Reading mutations at an antibody interface with a GIY-YIG nuclease

The target is a GIY-YIG nuclease family protein from Alkalimarinus, possibly a single domain of it: MSESSSSSWWVYLILTESELIYTGIAKDTERRFQEHLATYEGRGTKGAKFFRGHKPLNIIYQEAAQNRSEATRRELMIKKLPRDKKWALANMAEPDSTDVITKAQ

The starting binder is an antibody Fv, with heavy and light variable domains: VH: EVQLVESGGGLVQPGGSLRLSCAASGFTIYNKFMHWVRKAPGKGLEWVARILASSSYTRYADSVKGRFTISADTSKNTAYLQMNSLRAEDTAVYYCSRDQYRGGPYLAYWGQGTLVTVSS VL: DIQMTQSPSSLSASVGDRVTITCRASQDIESLLAWYQEKPGKAPKLLIYSADTLQSGVPSRFSGSRSGTDFTLTISSLQPEDFATYYCQQGDITPFTFGQGTKVEIK

The two are predicted to dock like this:
């Protein structure tokens, strides 16, 4: 946990079954993913409207931001990237926890 | 370290069936795309299928669609390729593979392969 | 499906030579392209991803580039361990597809 804040904002990318990449922000990306999935499945309305027609598969990238304003700025920048650059972000991210020597959260 | 170990290859007659296994270690397959790629004698690499075990997502090459089924058992950390209605042209070394991260298109990890021979 | 046309099918070269292999995609795939090395009896090895990015542990004599739908793998100074078959692969959309391969043989 950051000592400067009790909560962190994240910018994230979700791959869909239709092979599109969605960009969003959230304080808890796993909770947000479940909200999107529930919306696709017709079990809730909290997820983004986009997921009514697109099944979310996996969070492929996330980065911490200092606050909501910085997360929003990064979100806008990342949304404008072509698909290959969004994948470049995802491929440069830290490996799964099973692939690393040590990672603190 | 990431390791993938294929098994289940062998000799089978045309029209027969065979199930390949890919035992993974060094990571959990739950939220990873697992792939099968094959190399037939005298031919190049051919991507066959992929699965995301955390969902119902699968994709297949046209050459195997309707005959092959990719699946996963997360409790055994193992992916499978069920091959039905086998043909001579399915003869190949079959590789299990995983991408660099959580669903990218680049196959960074490969098993040693298992040979499937379809012959009368 | 996206067709990947790779050339040449084979080439002969000597240790120390510069080797260039090309691959053309049948449609725009941005930079979603990988290069693999295959040796007999061994699994393929990822060399280059995102068209020009070297995979960890791959020698710097390997490089990749893109011009539109044309992609190039270059080995700046061929070494004995580089005699192998090389494949490109598009990673834009499933089914993923490979070029037919380029066998690099000793002259």

The site spans target strand residues Leu15, Glu19 and Leu57 to Ile60, helical residues from Arg83 to Asn91, and nearby loops. The heavy chain covers the strands and reaches Trp87 and Asn91, while the light chain mainly meets Arg83 and Asp84. Numbering is sequential along each chain, with no antibody scheme applied.

All structures and binding outcomes here are predictions from modeling, not measurements. Each candidate is compared with the parent, the best design so far.

The first candidate changes heavy-chain tyrosine 101 to isoleucine in CDR-H3, where the ring lies against target Ala93, Glu94 and Pro95. Predicted affinity is about the same, and the parent stays. Isoleucine keeps only the Pro95 contact, which suggests that the ring's wider reach contributes little.

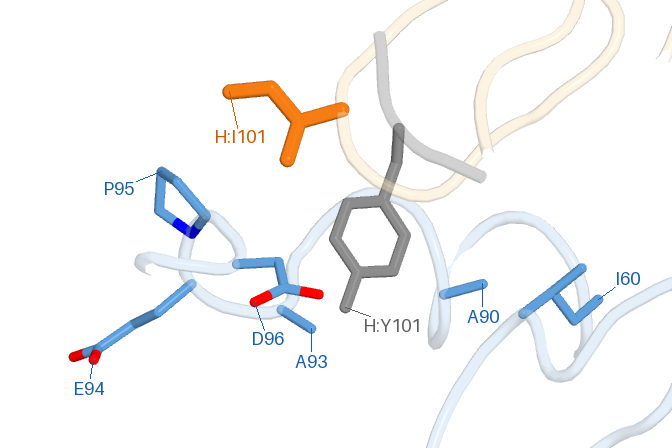
Heavy-chain tyrosine 101 to isoleucine near target Ala93, Glu94 and Pro95, with the old side chain gray, the new one orange and target residues blue. Only one of the repeated predictions is pictured each time, with dashes for its possible hydrogen bonds; the text counts only contacts that most of the models share.

At the same position, the next mutation is heavy-chain tyrosine 101 to threonine. Predicted affinity increases greatly, and this becomes the parent. Threonine settles against target Ala90 and Asn91, and light-chain Tyr49 now reaches Asn91 too. A small, polar side chain may let the antibody sit more snugly against this helix than tyrosine or isoleucine does.

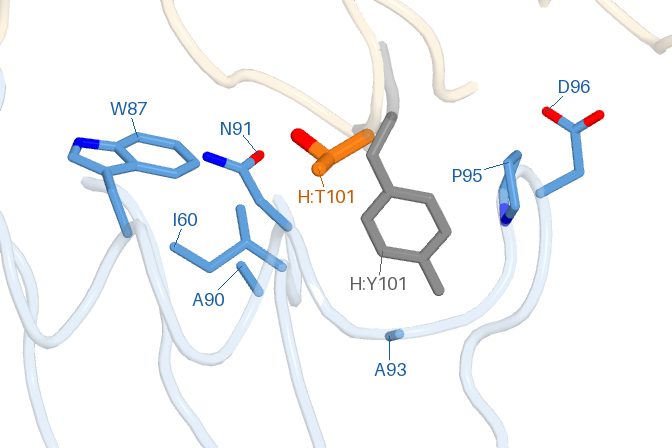
Heavy-chain tyrosine 101 to threonine near target Ala90, Asn91 and Pro95.

Heavy-chain glycine 103 to serine alters a CDR-H3 residue that only grazes target Leu15 and Trp87. The candidate ranks far lower and is dropped. Its placement is too uncertain to read contacts from, but the loop may need glycine's backbone freedom or lack room for a side chain.

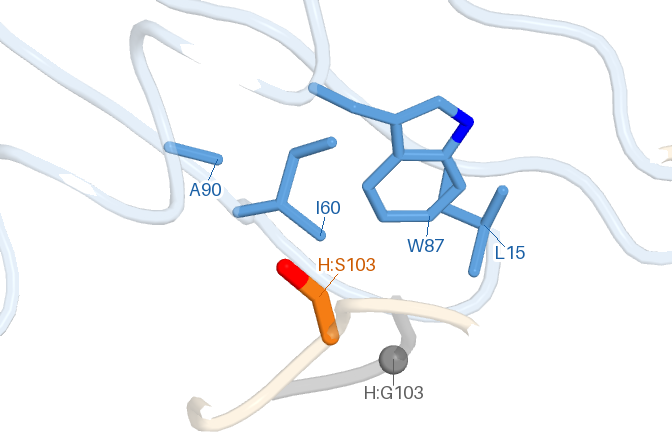
Heavy-chain glycine 103 to serine near target Leu15 and Trp87.

Further along the loop, heavy-chain tyrosine 106 to arginine replaces a ring in light contact with target Asn91. This is a far poorer predicted binder, so the parent stands. No reliable complex emerges. The ring might support the loop's shape in a way that a flexible, charged side chain cannot.

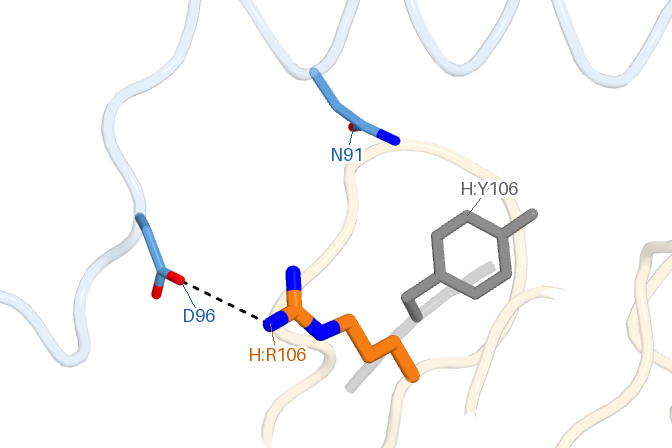
Heavy-chain tyrosine 106 to arginine near target Asn91 and Asp96.

Heavy-chain arginine 102 to threonine changes a residue that rests against target Ile60 and makes a backbone hydrogen bond with Asn58. Predicted affinity decreases sharply, and the mutation is discarded. The model cannot dock this candidate with confidence. Possibly the short, branched threonine covers less of the strand or disturbs the backbone bond.

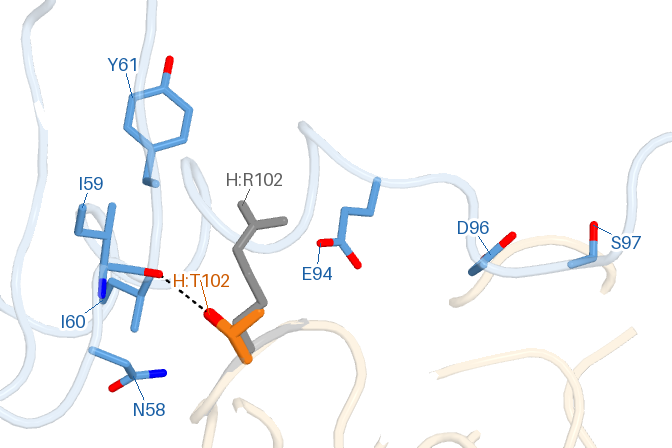
Heavy-chain arginine 102 to threonine near target Asn58 and Ile60.

In CDR-H2, heavy-chain arginine 50 to aspartate reverses the charge of a residue salt-bridged to target Glu19. The candidate ranks lower and is not kept. Aspartate finds no lasting partner, and the antibody shifts. Heavy-chain Arg59 forms a salt bridge with Glu19 but gives up its bond to the target Glu17 backbone, while heavy-chain Tyr57 loses its bond to Glu19. An acid is probably unwelcome beside this acidic patch.

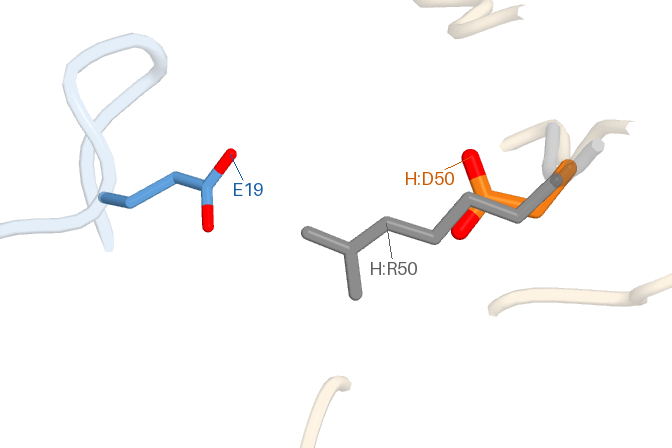
Heavy-chain arginine 50 to aspartate near target Glu19.

The next candidate combines heavy-chain glutamine 100 to arginine with light-chain aspartate 92 to tyrosine. The glutamine brushes target Asn91 and Pro95, and the aspartate, in CDR-L3, holds target Arg83 through a salt bridge and a backbone hydrogen bond. The pair is a much better predicted binder and becomes the parent.

Heavy-chain Arg100 hydrogen-bonds to both the backbone and side chain of target Asn91 and leans on Pro95. Light-chain Tyr92 keeps the backbone bond and lies against target Arg83, trading charge pairing for surface contact. Arginine's reach and hydrogen-bond donors plausibly help, but this candidate cannot divide the credit between the mutations.

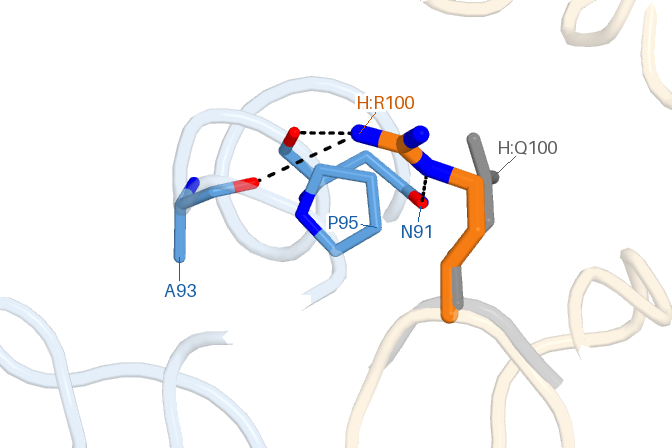
Heavy-chain glutamine 100 to arginine near target Asn91 and Pro95.

Heavy-chain lysine 32 to tyrosine comes together with heavy-chain tyrosine 57 to leucine. The lysine, in CDR-H1, has no stable target contact in this parent, while the tyrosine, in CDR-H2, covers target Glu17 and Leu57. Predicted affinity falls steeply, and neither is kept. With no dependable model of the complex, the cause could be the lost ring, the lost charge or both.

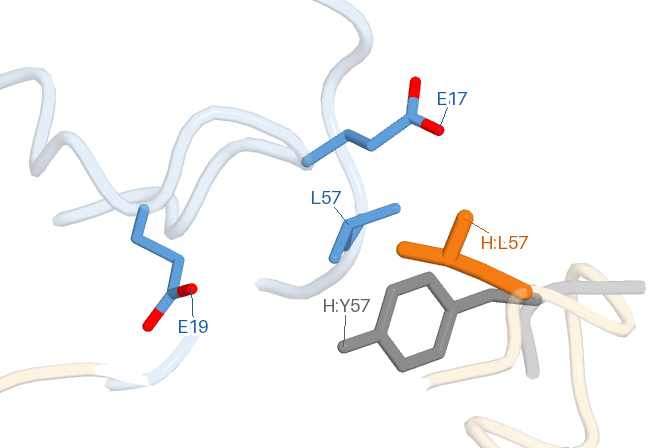
Heavy-chain tyrosine 57 to leucine near target Glu17, Glu19 and Leu57.

Another pairing is heavy-chain tyrosine 106 to asparagine and light-chain serine 31 to tyrosine. The original tyrosine contacts target Asn91, and the CDR-L1 serine hydrogen-bonds to target Asp84 through backbone and side chain. The candidate ranks far below the parent and is set aside. The new asparagine loses steady contact, the new tyrosine only skims Asp84, and the antibody moves, breaking bonds to target Lys55, Asn58 and Asn91. A bulky ring may fit poorly where serine sat, though either mutation could be responsible.

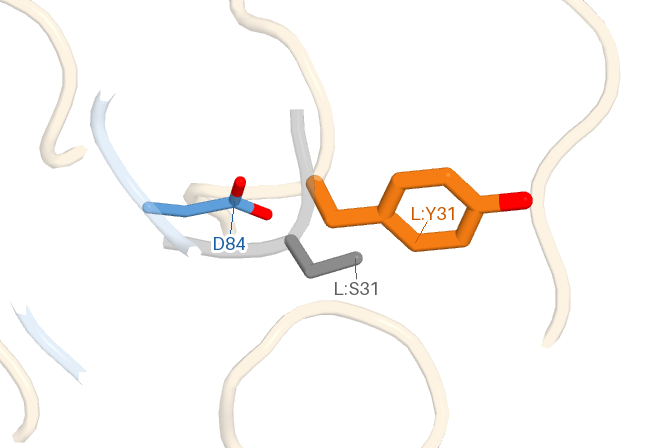
Light-chain serine 31 to tyrosine near target Asp84.

Heavy-chain phenylalanine 33 to methionine is tried with light-chain isoleucine 93 to glycine. These CDR-H1 and CDR-L3 residues lie against target Leu15 and Glu19, respectively. Predicted affinity increases, and both mutations enter the parent. Each replacement touches its neighbor only faintly, while heavy-chain Arg102 gains contact with target Asn58. Less bulk may let the loops settle, but the contacts do not clearly explain the gain or assign it to one mutation.

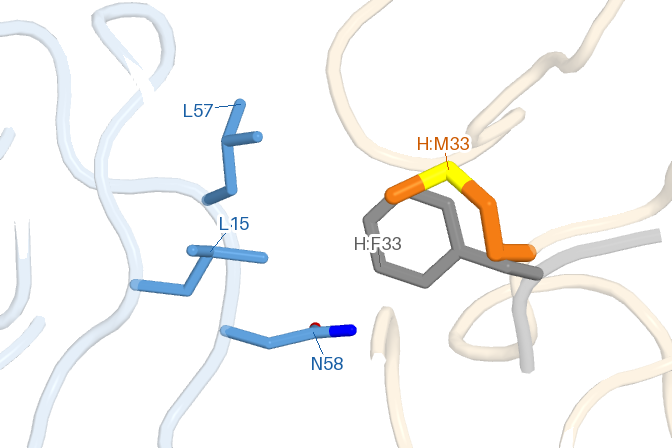
Heavy-chain phenylalanine 33 to methionine near target Leu15, Leu57 and Asn58.

Back in CDR-H3, heavy-chain arginine 100 to phenylalanine accompanies heavy-chain threonine 101 to tyrosine. The arginine hydrogen-bonds to target Asn91, and the threonine sits against Ala90 and Asn91. The result is a much poorer predicted binder, and the parent is retained. Both rings still touch the helix, but the arginine's bonds vanish and the antibody shifts, losing contacts at target Asn58. Touching the same residues is apparently not enough.

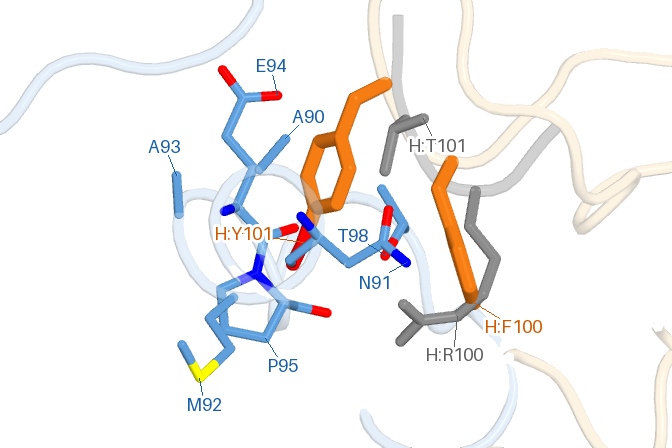
Heavy-chain arginine 100 to phenylalanine and threonine 101 to tyrosine near target Ala90, Asn91 and Pro95.

Heavy-chain arginine 100 to tyrosine changes that partner of target Asn91 on its own. Predicted affinity decreases greatly, so arginine stays. The ring rests against Asn91 without hydrogen-bonding to it, and no other contacts are lost. This points to the arginine's bonds, and perhaps its charge, as important.

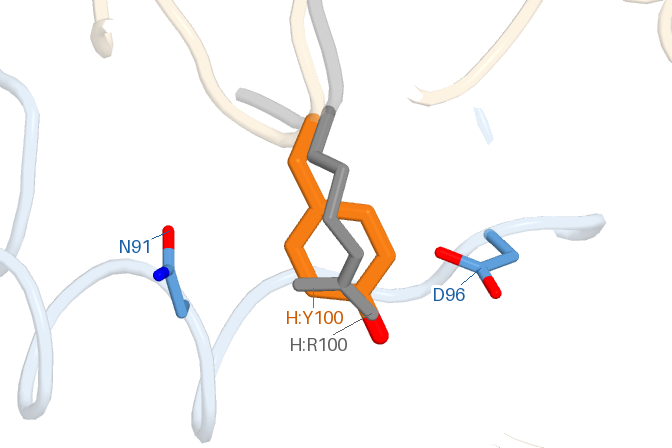
Heavy-chain arginine 100 to tyrosine near target Asn91 and Asp96.

Heavy-chain arginine 100 to tyrosine then appears with light-chain glutamate 30 to aspartate. The CDR-L1 glutamate hydrogen-bonds to the backbone of target Arg83 and Asp84, despite sharing Asp84's charge. This candidate ranks far lower and is dropped. The tyrosine again offers only surface contact, and the shorter aspartate loses the backbone bonds while remaining near the like charge. Since the tyrosine alone is so costly, the aspartate's share is unclear.

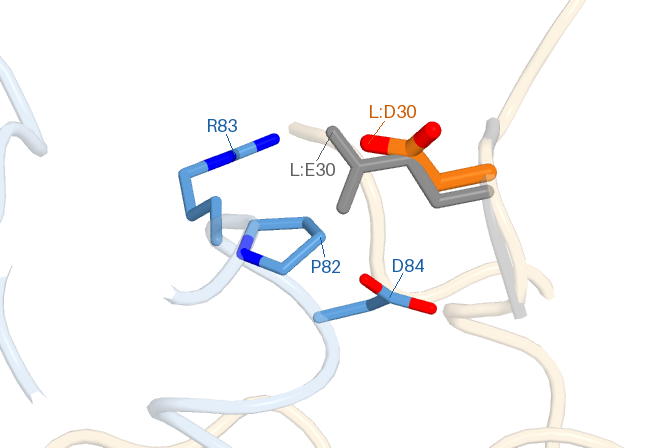
Light-chain glutamate 30 to aspartate near target Pro82, Arg83 and Asp84.

Heavy-chain serine 54 to phenylalanine enlarges a CDR-H2 residue at the fringe of target Leu57 and Asn58. Predicted affinity is essentially unchanged, and the parent remains. The ring meets target Phe33 and Leu57, but heavy-chain Arg50 loses its salt bridge to target Glu19. The hydrophobic gain and the polar loss may cancel.

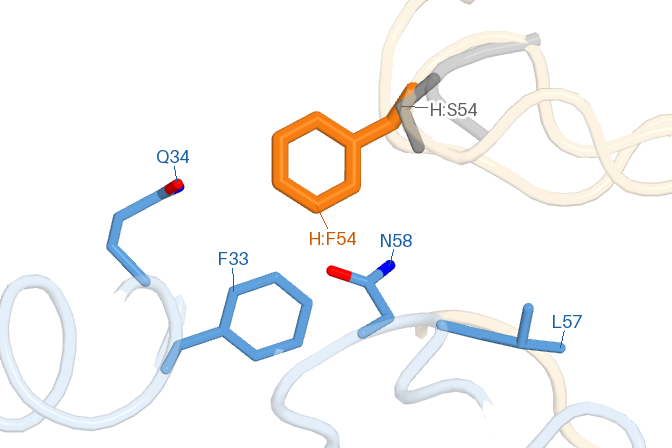
Heavy-chain serine 54 to phenylalanine near target Phe33, Leu57 and Asn58.

Heavy-chain arginine 100 to asparagine puts a short amide in place of the side chain bonded to target Asn91. It is a poorer predicted binder and is not carried forward. Asparagine makes only glancing contact with target Asn91 and Glu94, and contacts from heavy-chain Tyr106 and light-chain Tyr92 also lapse. Polarity without arginine's reach or charge seems insufficient.

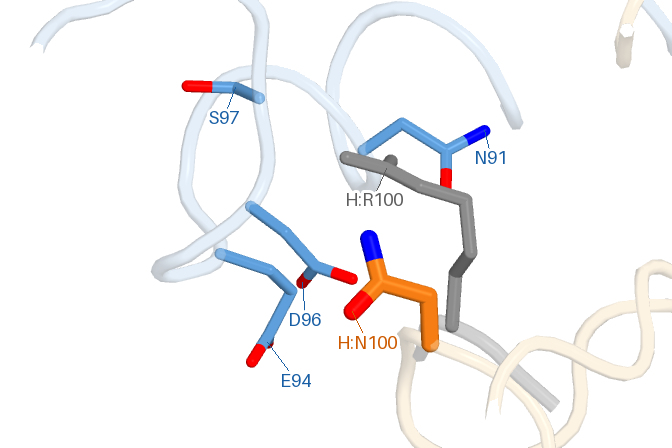
Heavy-chain arginine 100 to asparagine near target Asn91 and Glu94.

Heavy-chain arginine 100 to threonine is paired with heavy-chain glycine 103 to serine, changing both the Asn91 partner and the residue that skims target Leu15 and Trp87. Predicted affinity drops far below the parent's, and both are discarded. Threonine hydrogen-bonds to target Asn91, though not to its backbone, and serine bonds to target Asn58. However, heavy-chain Asn31 and Arg102 lose their backbone bonds to Asn58. Serine may disrupt the existing network, consistent with its earlier result alone.

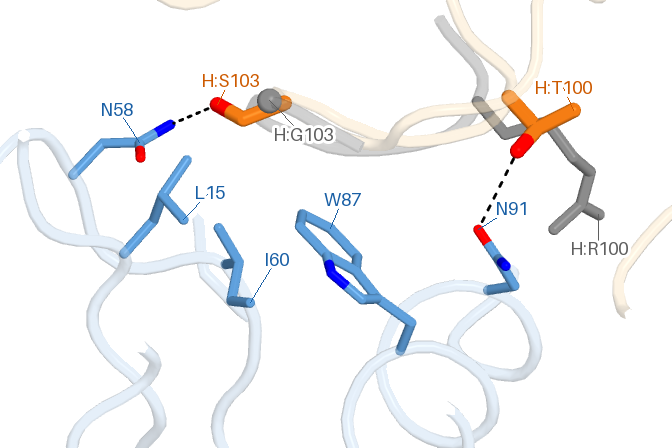
Heavy-chain arginine 100 to threonine and glycine 103 to serine near target Asn58, Trp87 and Asn91.

Heavy-chain arginine 59 to tyrosine is combined with heavy-chain arginine 98 to tyrosine. The first bonds to the target Glu17 backbone, and the second forms a salt bridge with target Asp96. The candidate ranks much lower, leaving the parent in place. Its binding mode is unresolved, though removing positive charges beside acidic residues is a plausible cause.

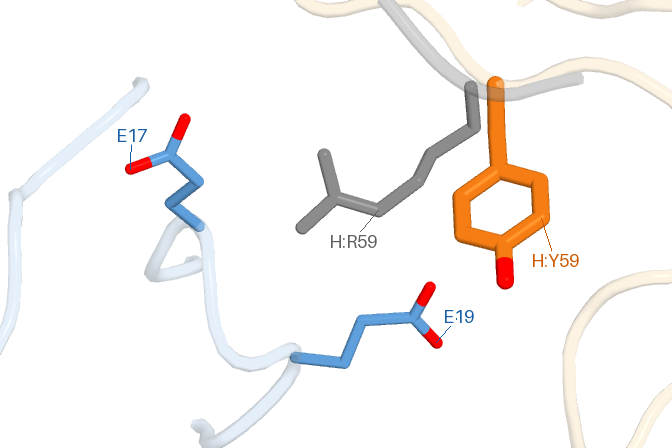
Heavy-chain arginine 59 to tyrosine near target Glu17 and Glu19.

The best design overall carries heavy-chain Met33, Arg100 and Thr101 with light-chain Tyr92 and Gly93. It ranks far above the start, with a confidently modeled interface: VH: EVQLVESGGGLVQPGGSLRLSCAASGFTIYNKMMHWVRKAPGKGLEWVARILASSSYTRYADSVKGRFTISADTSKNTAYLQMNSLRAEDTAVYYCSRDRTRGGPYLAYWGQGTLVTVSS VL: DIQMTQSPSSLSASVGDRVTITCRASQDIESLLAWYQEKPGKAPKLLIYSADTLQSGVPSRFSGSRSGTDFTLTISSLQPEDFATYYCQQGYGTPFTFGQGTKVEIK

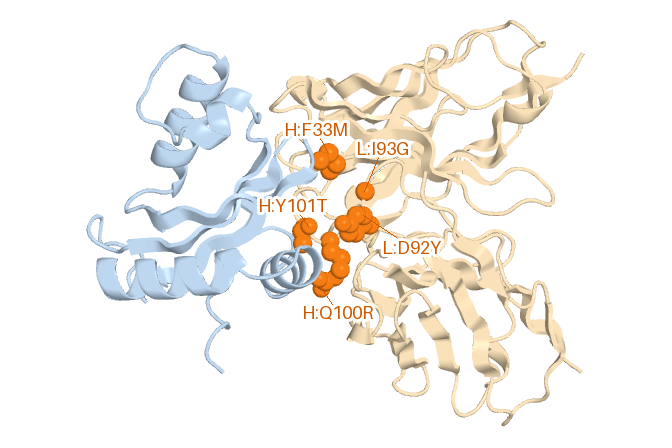
The final complex, with the target pale blue, the binder pale orange and side chains that differ from the start as orange spheres.

Against the target helix at Ala90 and Asn91, the predictions favor a long hydrogen-bond donor, arginine, at heavy-chain 100 and a small threonine at 101. Along the strand near target Asn58, they favor keeping heavy-chain Arg102 and Gly103 and the backbone bond from heavy-chain Asn31. Heavy-chain Tyr106 also appears worth preserving.

The target's Glu17, Glu19 and Asp96 are met by positive heavy-chain residues: Arg59, Arg50, and Arg98 with Lys32. At target Arg83 and Asp84, the favored arrangement has light-chain Glu30 and Ser31 for hydrogen bonds and Tyr92 for surface contact, although these, like Lys32, Arg59 and Arg98, are only ever changed in pairs. The predictions argue against an acid facing Glu19, rings or short side chains at heavy-chain 100, serine at heavy-chain 103, and new contacts that come at the expense of established bonds.